The target was a Halobacterial output domain-containing protein from an Acidimicrobiaceae bacterium.

Target sequence: MEAATDTVTLRVPDGPAFAELPRVCLGVLLRIHRIDPAELGDLATDLKAATADLAGSGDLTVDYRTTDTAVEVVVSGPGSTRRLTAPRTPDPTPD

Starting minibinder: SNERRITLVAEPGPGGVDAEGNLIIRITAFDADGKALETIDVFIPPDATQDEANAKNFAARLQLLEDN

In silico complex, binder last:
């Protein structure tokens, strides 16, 4: 079996009211997994940009996958997908 | 290692906006079998600079789901 993995799928209605939710959810998940956002570079900014690029075409699905080595975020619209990946610093819990 | 799967479905919250102008977003959490676990309302200020306050409230609720 692989290392510990958490998968969260967020369904977001199309509309400006929901535009920040994917980024807010990412921050929540990083906090839960005790991941310092600074170690993931521009992942949150890239997620906001991807959400904006896909907005207006219908509901979005945002898949968050956290492993020991990476955080992956996939934003999916009706005909387009954006995959974002950021490597993680080694899991601090092994101490 | 255990794999955990949660689906969050967002929809407009009751009234859409509260008296202070915050957007109300209703989020229902589902487990891997599609069973509804919890529904919460998240309040998004009209100024997106309040992300930390929203994340803290949302994180507290989502942490409870992750622990299940």

Every structure and every effect on binding described here was predicted by computation, and none was measured.

The mutant E38Q ranked about the same as the starting design. Position 38, on the binder's third strand, made no lasting contact with the target as either glutamate or glutamine, so the charge removed had no evident partner. Elsewhere, the binder's I27 stopped packing against target L21, at no apparent cost. The mutation was not kept.

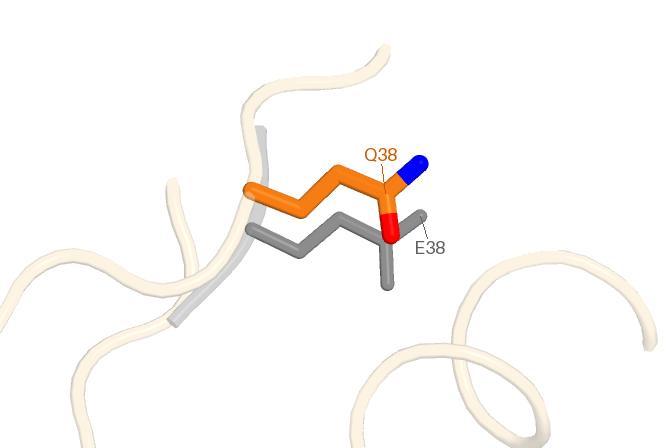
E38Q, with the old side chain in gray and the new one in orange; target residues are blue in the close-ups, though none is near enough to appear here. Here and below, any dashes link polar atoms that lie close in one sampled model; only those that persist from model to model count as bonds in the text.

L8R ranked far worse than the starting design. L8 sat on the binder's first strand, which paired with a target strand. Its backbone hydrogen-bonded to target T9 and R11, while its side chain lay against target V8 and L10. With arginine, no reliable binding arrangement was predicted. A long, charged side chain was probably hard to accommodate among these hydrophobic neighbors, and L8 stayed.

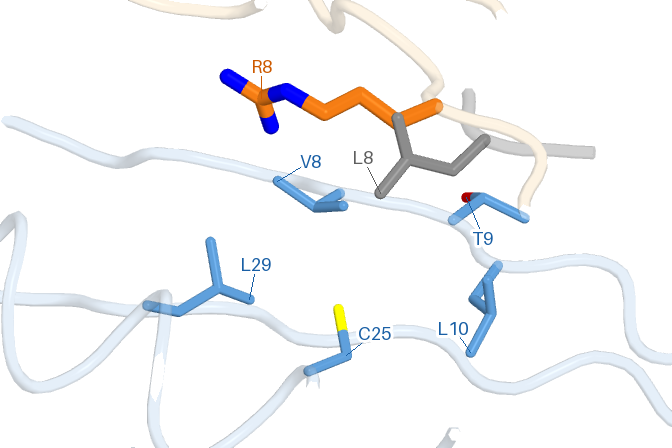
L8R laid onto the earlier design's pose, with target V8, T9, L10, C25 and L29.

With A10V, the ranking was essentially unchanged. A10, farther along the binder's first strand, made a backbone hydrogen bond to target R11 and touched target F18. Valine kept both and also reached target V12, P13 and L21. The binder's helix picked up contacts with target A17, L21 and V24, while binder I27 and A59 lost theirs with target L21 and V28. The extra packing brought no net benefit, and the mutation was dropped.

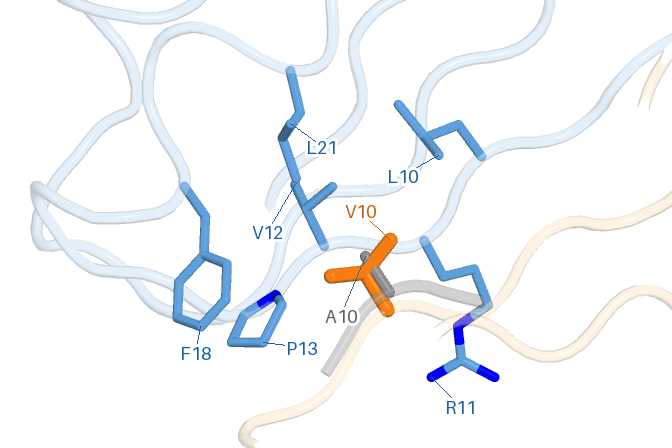
A10V, with target R11, V12, P13, F18 and L21.

K56Y made no real difference to the ranking. K56, on the binder's helix, had rested against target R31, whereas tyrosine found no consistent partner. That contact between two positively charged side chains apparently contributed little, and the starting design remained the best so far.

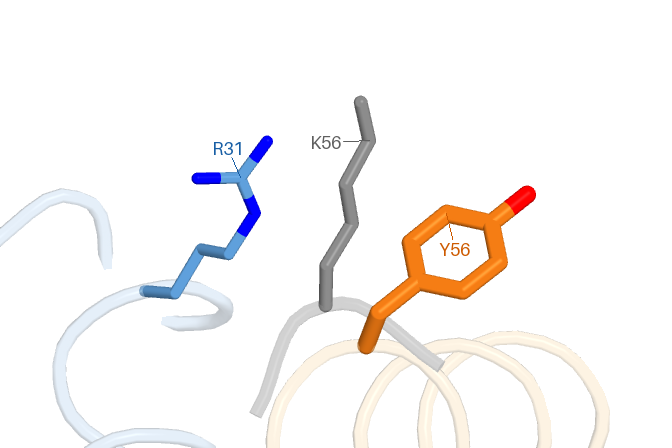
K56Y, with target R31.

The mutant I25L ranked worse and was discarded. I25, on the binder's second strand, packed against target F18. Leucine kept this contact and added target L21, while binder I27 lost its hold on L21. That loss had been harmless in other mutants, so the contacts did not explain the decline. One possibility was that leucine suited the strand less well than a side chain branched at the beta carbon.

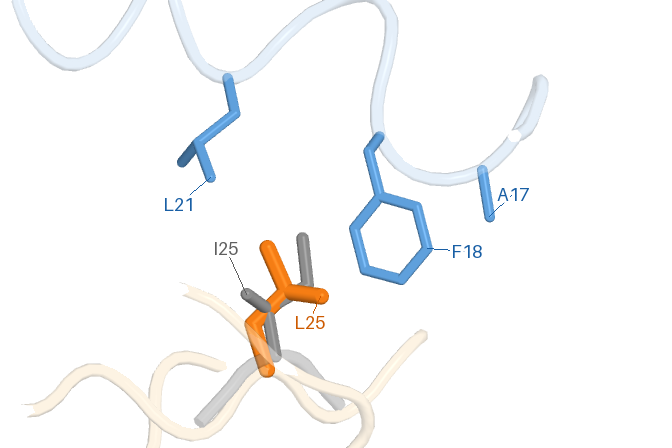
I25L, with target A17, F18 and L21.

R4N ranked level with the starting design. R4, near the beginning of the binder's first strand, had formed backbone hydrogen bonds with target T5 and T7, which asparagine only grazed. Binder E66 also ceased to lie near the like-charged target D6. The relief of that repulsion may have offset the looser pairing, or this end of the strand may have mattered little in this pose. R4 was retained.

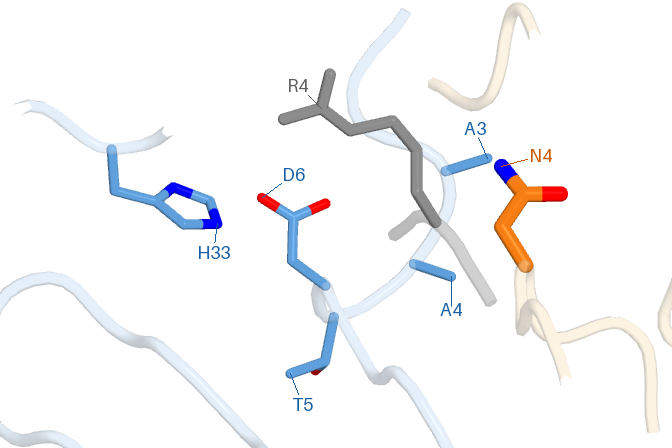
R4N, with target A3, A4, T5 and D6.

A10S ranked far better and became the best design so far. Serine kept the first strand's backbone hydrogen bond to target R11 but gave up alanine's contact with target F18, and the binder settled into a different position. On its helix, N54 now packed against target V24, N57 against L21 and F58 against G27. Meanwhile, binder L8 lost its packing with target V8 and L10, and binder I27 with target L21.

Since valine had added hydrophobic contacts here without helping, the gain seemed to come from a small, polar side chain allowing the binder's helix to seat differently. Serine's own contacts did not reveal why it had that effect.

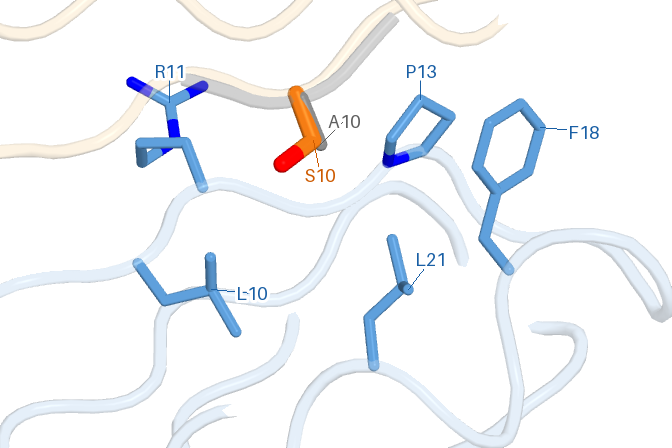
A10S, with target L10, R11, P13, F18 and L21.

Made on the A10S design, I27F ranked worse. I27, on the binder's second strand, no longer had a regular target partner, and the larger phenylalanine reached target L21. Binder R4 and L8 gained packing with target D6 and V8, and the S10 side chain hydrogen-bonded to the backbone of target R11. However, binder L65 came away from target V8. The ring may have crowded the space between the binder's sheet and helix, disturbing a more useful contact than those it added. The mutation was not carried forward.

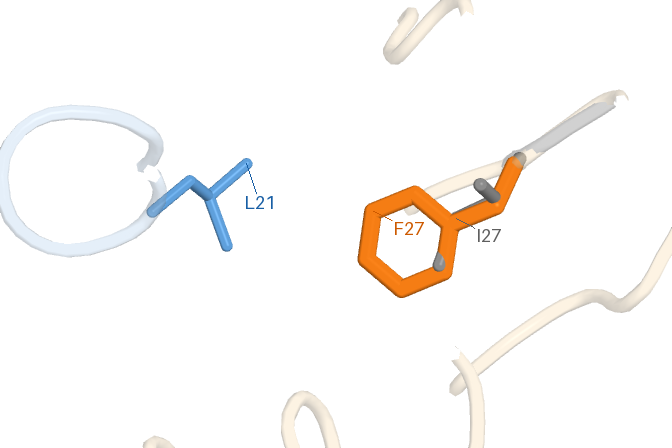
I27F, with target L21.

L65I ranked far below the best design so far. L65, near the end of the binder's helix, had bridged V8 on the target's strand and I32 on its helix. Isoleucine held neither, and the binder moved, losing the contacts of its Q50, N54 and N57 with target E20, V24 and L21. The hydrogen bond from binder S10 to the backbone of target R11 appeared without rescuing the result. Isoleucine is as hydrophobic as leucine, so shape was the likely cause: its branch lies next to the backbone, which changes its reach and suits a helix less well. L65 stayed.

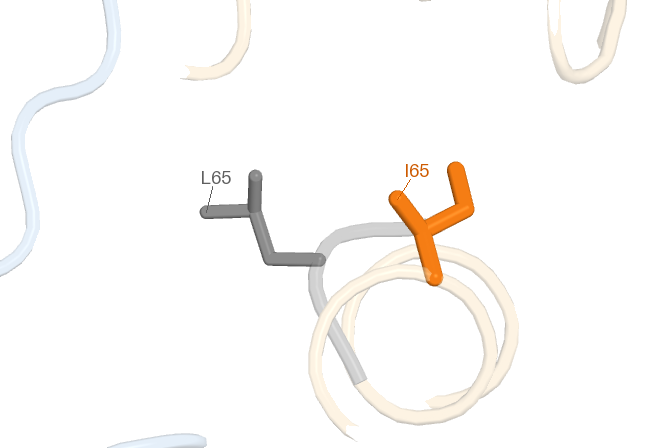
L65I, with the old binder laid onto the new pose and no target residue close enough to be drawn.

The ranking was also far worse for N54E, which was dropped. N54, on the binder's helix, had lain against target V24, but glutamate made no stable contact. The pose shifted, breaking the salt bridge between binder R4 and target D6 and pulling binder Q50 and N57 off target E20 and L21. Binder L8 regained target V8 and L10, and S10 made its side-chain hydrogen bond. A negative charge probably fitted poorly against the nonpolar V24, with the acidic target E20 only a helical turn away.

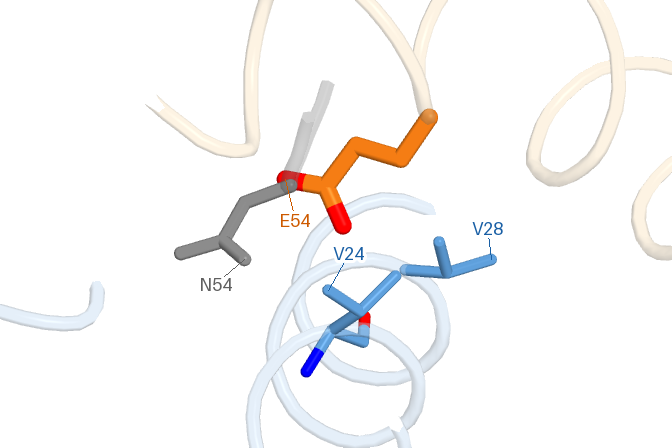
N54E, with the old binder laid onto the new pose, and target V24 and V28.

S1V ranked far worse than the A10S design. S1, at the binder's N-terminus, had touched target E2 and hydrogen-bonded to it through the backbone. With valine, the complex could not be predicted with confidence. A hydrophobic residue may have been unsuited to this exposed spot beside a glutamate, but such a peripheral contact hardly explained so large an effect. Serine was retained.

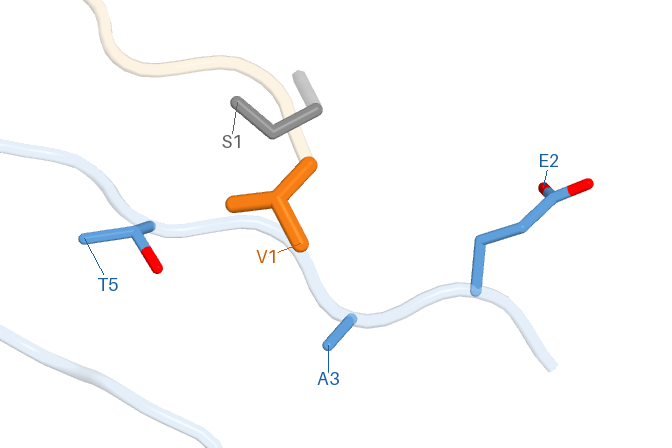
S1V, with target E2, A3 and T5.

Q50Y came out far worse in the ranking. Q50, early in the binder's helix, had packed against target E20, whereas tyrosine lay on target V24 in a shifted pose. Binder N54 lost V24, N57 lost target L21, and the salt bridge from binder R4 to target D6 broke. Binder L8 and S10 gained the same contacts as in N54E. The bulky ring appeared to take over the surface N54 had used and so unseat the helix. The mutation was discarded.

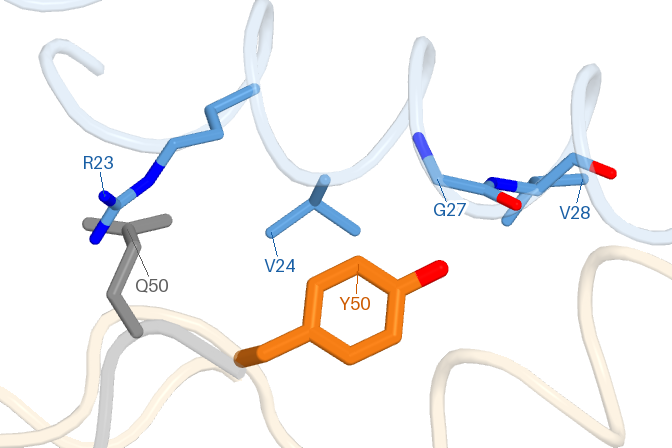
Q50Y, with the old binder laid onto the new pose, and target R23, V24, G27 and V28.

The mutant I25V ranked far worse than the best design so far. The shorter side chain on the binder's second strand still touched target F18 and added L21, but the pose changed. Binder R4 lost its backbone hydrogen bond to target T5, and binder Q50 and N54 left target E20 and V24, while L8 and S10 again gained contacts with the target's strand. Valine shares isoleucine's beta branch, so branching alone could not account for the preference here. This pose seemed to depend on isoleucine's exact shape, and I25 stayed.

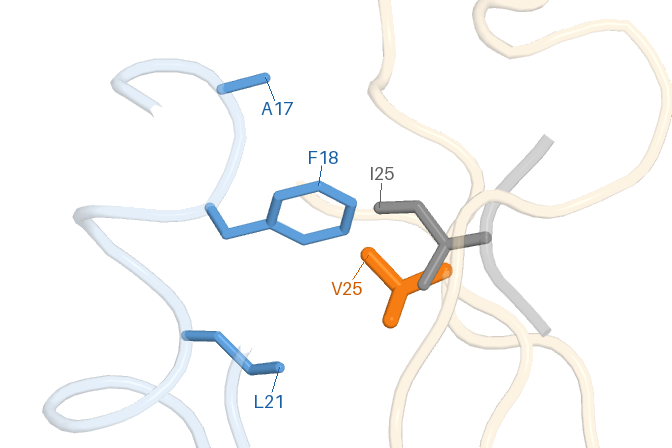
I25V, with target A17, F18 and L21.

N54D ranked far worse and was set aside. Aspartate is nearly the same size as asparagine, yet it did not hold target V24. As the binder shifted, its N57 and F58 lost target L21 and G27, and its R4 lost the salt bridge with target D6. Binder L8 and S10 made the same gains as before. With both acidic replacements ranking poorly, negative charge was a more plausible problem at this helix position than length.

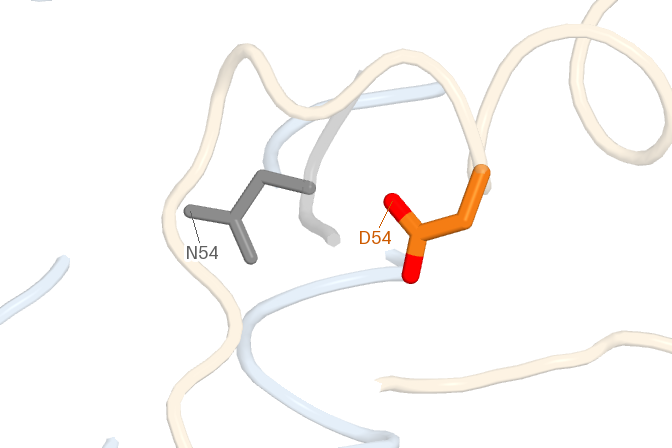
N54D, with the old binder laid onto the new pose and no target residue close enough to be drawn.

For R5K, the ranking fell far below that of the A10S design. Both arginine and lysine at this position on the binder's first strand only brushed target T7, and the charge was preserved. Even so, the binder moved, its Q50, N54 and N57 leaving target E20, V24 and L21 as L8 and S10 gained their strand contacts. Nothing at position 5 explained this. The recurring shift suggested that the A10S pose was easily upset. R5 was kept.

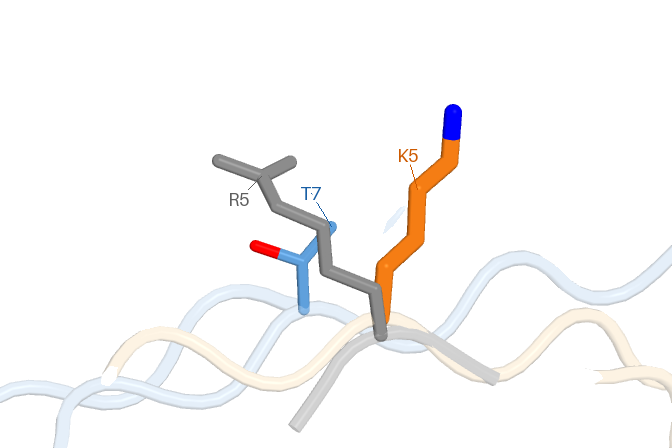
R5K, with target T7.

L62D ranked far worse. L62, on the binder's helix, had packed against target V28, R31 and I32. Aspartate still touched V28 and formed a salt bridge with R31, but it lost I32. Binder R4 and F58 added contacts with target D6 and V24. The ion pair apparently could not repay the cost of replacing leucine with a charge on a largely hydrophobic patch, and the mutation was dropped.

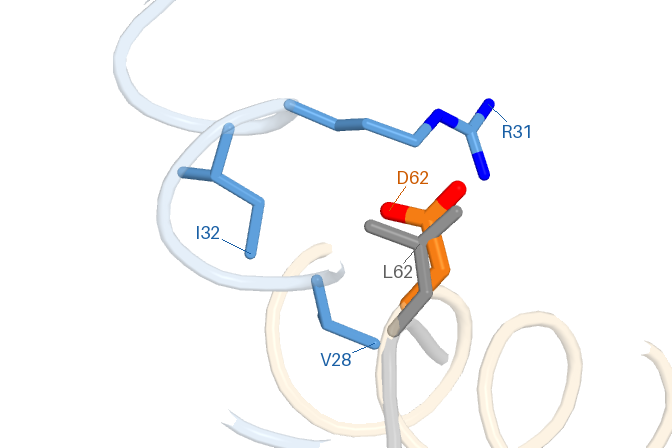
L62D, with target V28, R31 and I32.

With L65F, the design ranked far worse again. Leucine had fitted between target V8 and I32, and phenylalanine left no dependable predicted complex. The ring was probably too bulky for that space. Together with L65I, this suggested that the end of the binder's helix needed leucine's particular shape as well as its hydrophobicity. The A10S design remained the best so far.

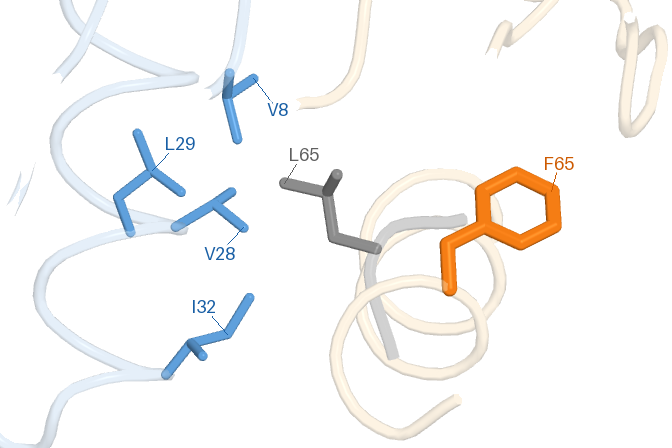
L65F laid onto the earlier design's pose, with target V8, V28, L29 and I32.

R61I ranked better, making A10S/R61I the best design so far. R61, on the binder's helix, had leaned on target L21, while isoleucine packed against C25 and V28 on the target's helix. Binder L8 recovered its packing with target V8 and L10, and the S10 side chain hydrogen-bonded to the backbone of target R11. These strand contacts had previously come with losses along the binder's helix, but here the helix stayed in place. A compact, nonpolar side chain probably suited this hydrophobic surface better than arginine, letting strand and helix engage together.

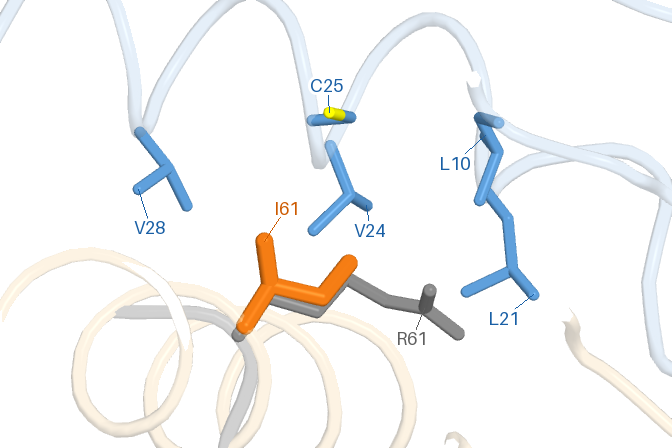
R61I, with target L10, L21, V24, C25 and V28.

Made on A10S/R61I, I25V ranked about the same and was not kept. Valine on the binder's second strand packed against target F18 just as isoleucine had, and no other contact changed. The same mutation had ranked far worse when position 61 was arginine, which suggested that I61 had steadied the interface enough to tolerate the smaller side chain.

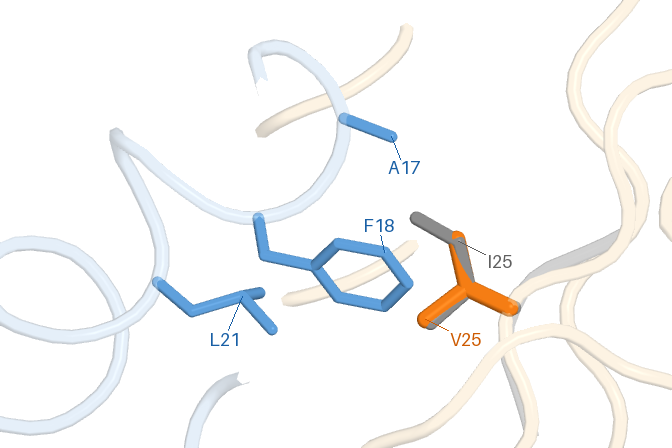
I25V, with target A17, F18 and L21.

The best design overall was A10S/R61I, which ranked far better than the starting design and had a confidently predicted interface.

Final sequence: SNERRITLVSEPGPGGVDAEGNLIIRITAFDADGKALETIDVFIPPDATQDEANAKNFAAILQLLEDN

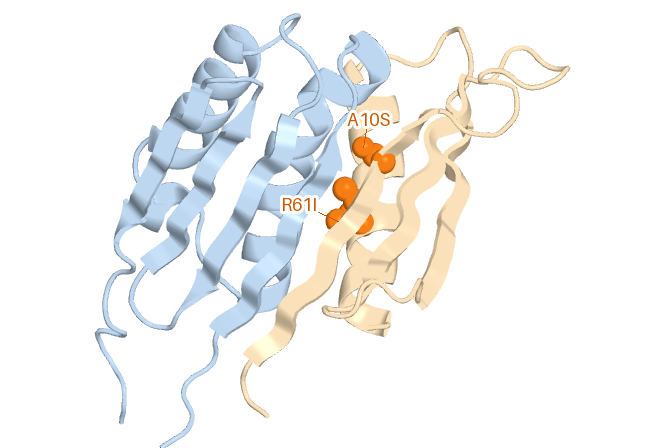
The final complex, with the target in pale blue, the binder in pale orange and the side chains changed from the start, S10 and I61, as orange spheres.

The predictions favored a binder that paired with the target's exposed strand while covering the hydrophobic face of its neighboring helix. Binder N2, R4, I6, L8 and S10 made backbone hydrogen bonds along target T5, T7, T9 and R11, and R4 added a salt bridge to target D6. Position 8 favored leucine over arginine against target V8 and L10, and position 10 favored small, polar serine over alanine or valine. Binder P12, L23 and I25 covered target A17 and F18, with isoleucine the safest choice at 25 and valine tolerated once I61 was present.

Along the binder's helix, the predictions favored neutral polar residues at the start, with Q50, N54 and N57 lying against target E20, V24 and L21. Hydrophobic residues followed: F58 over target V24, G27, V28 and R31, isoleucine at 61 against C25 and V28, leucine at 62 against V28, R31 and I32, and leucine at 65 among V8, L29 and I32. The predictions disfavored charge at binder positions 8 and 61, acids at 54 and 62, aromatic rings at 27, 50 and 65, and isoleucine at 65. S1 and R5 were also best left alone, for reasons the contacts did not show. An added contact or salt bridge was no guarantee of better predicted binding, and the design that ranked best kept both strand and helix seated at once.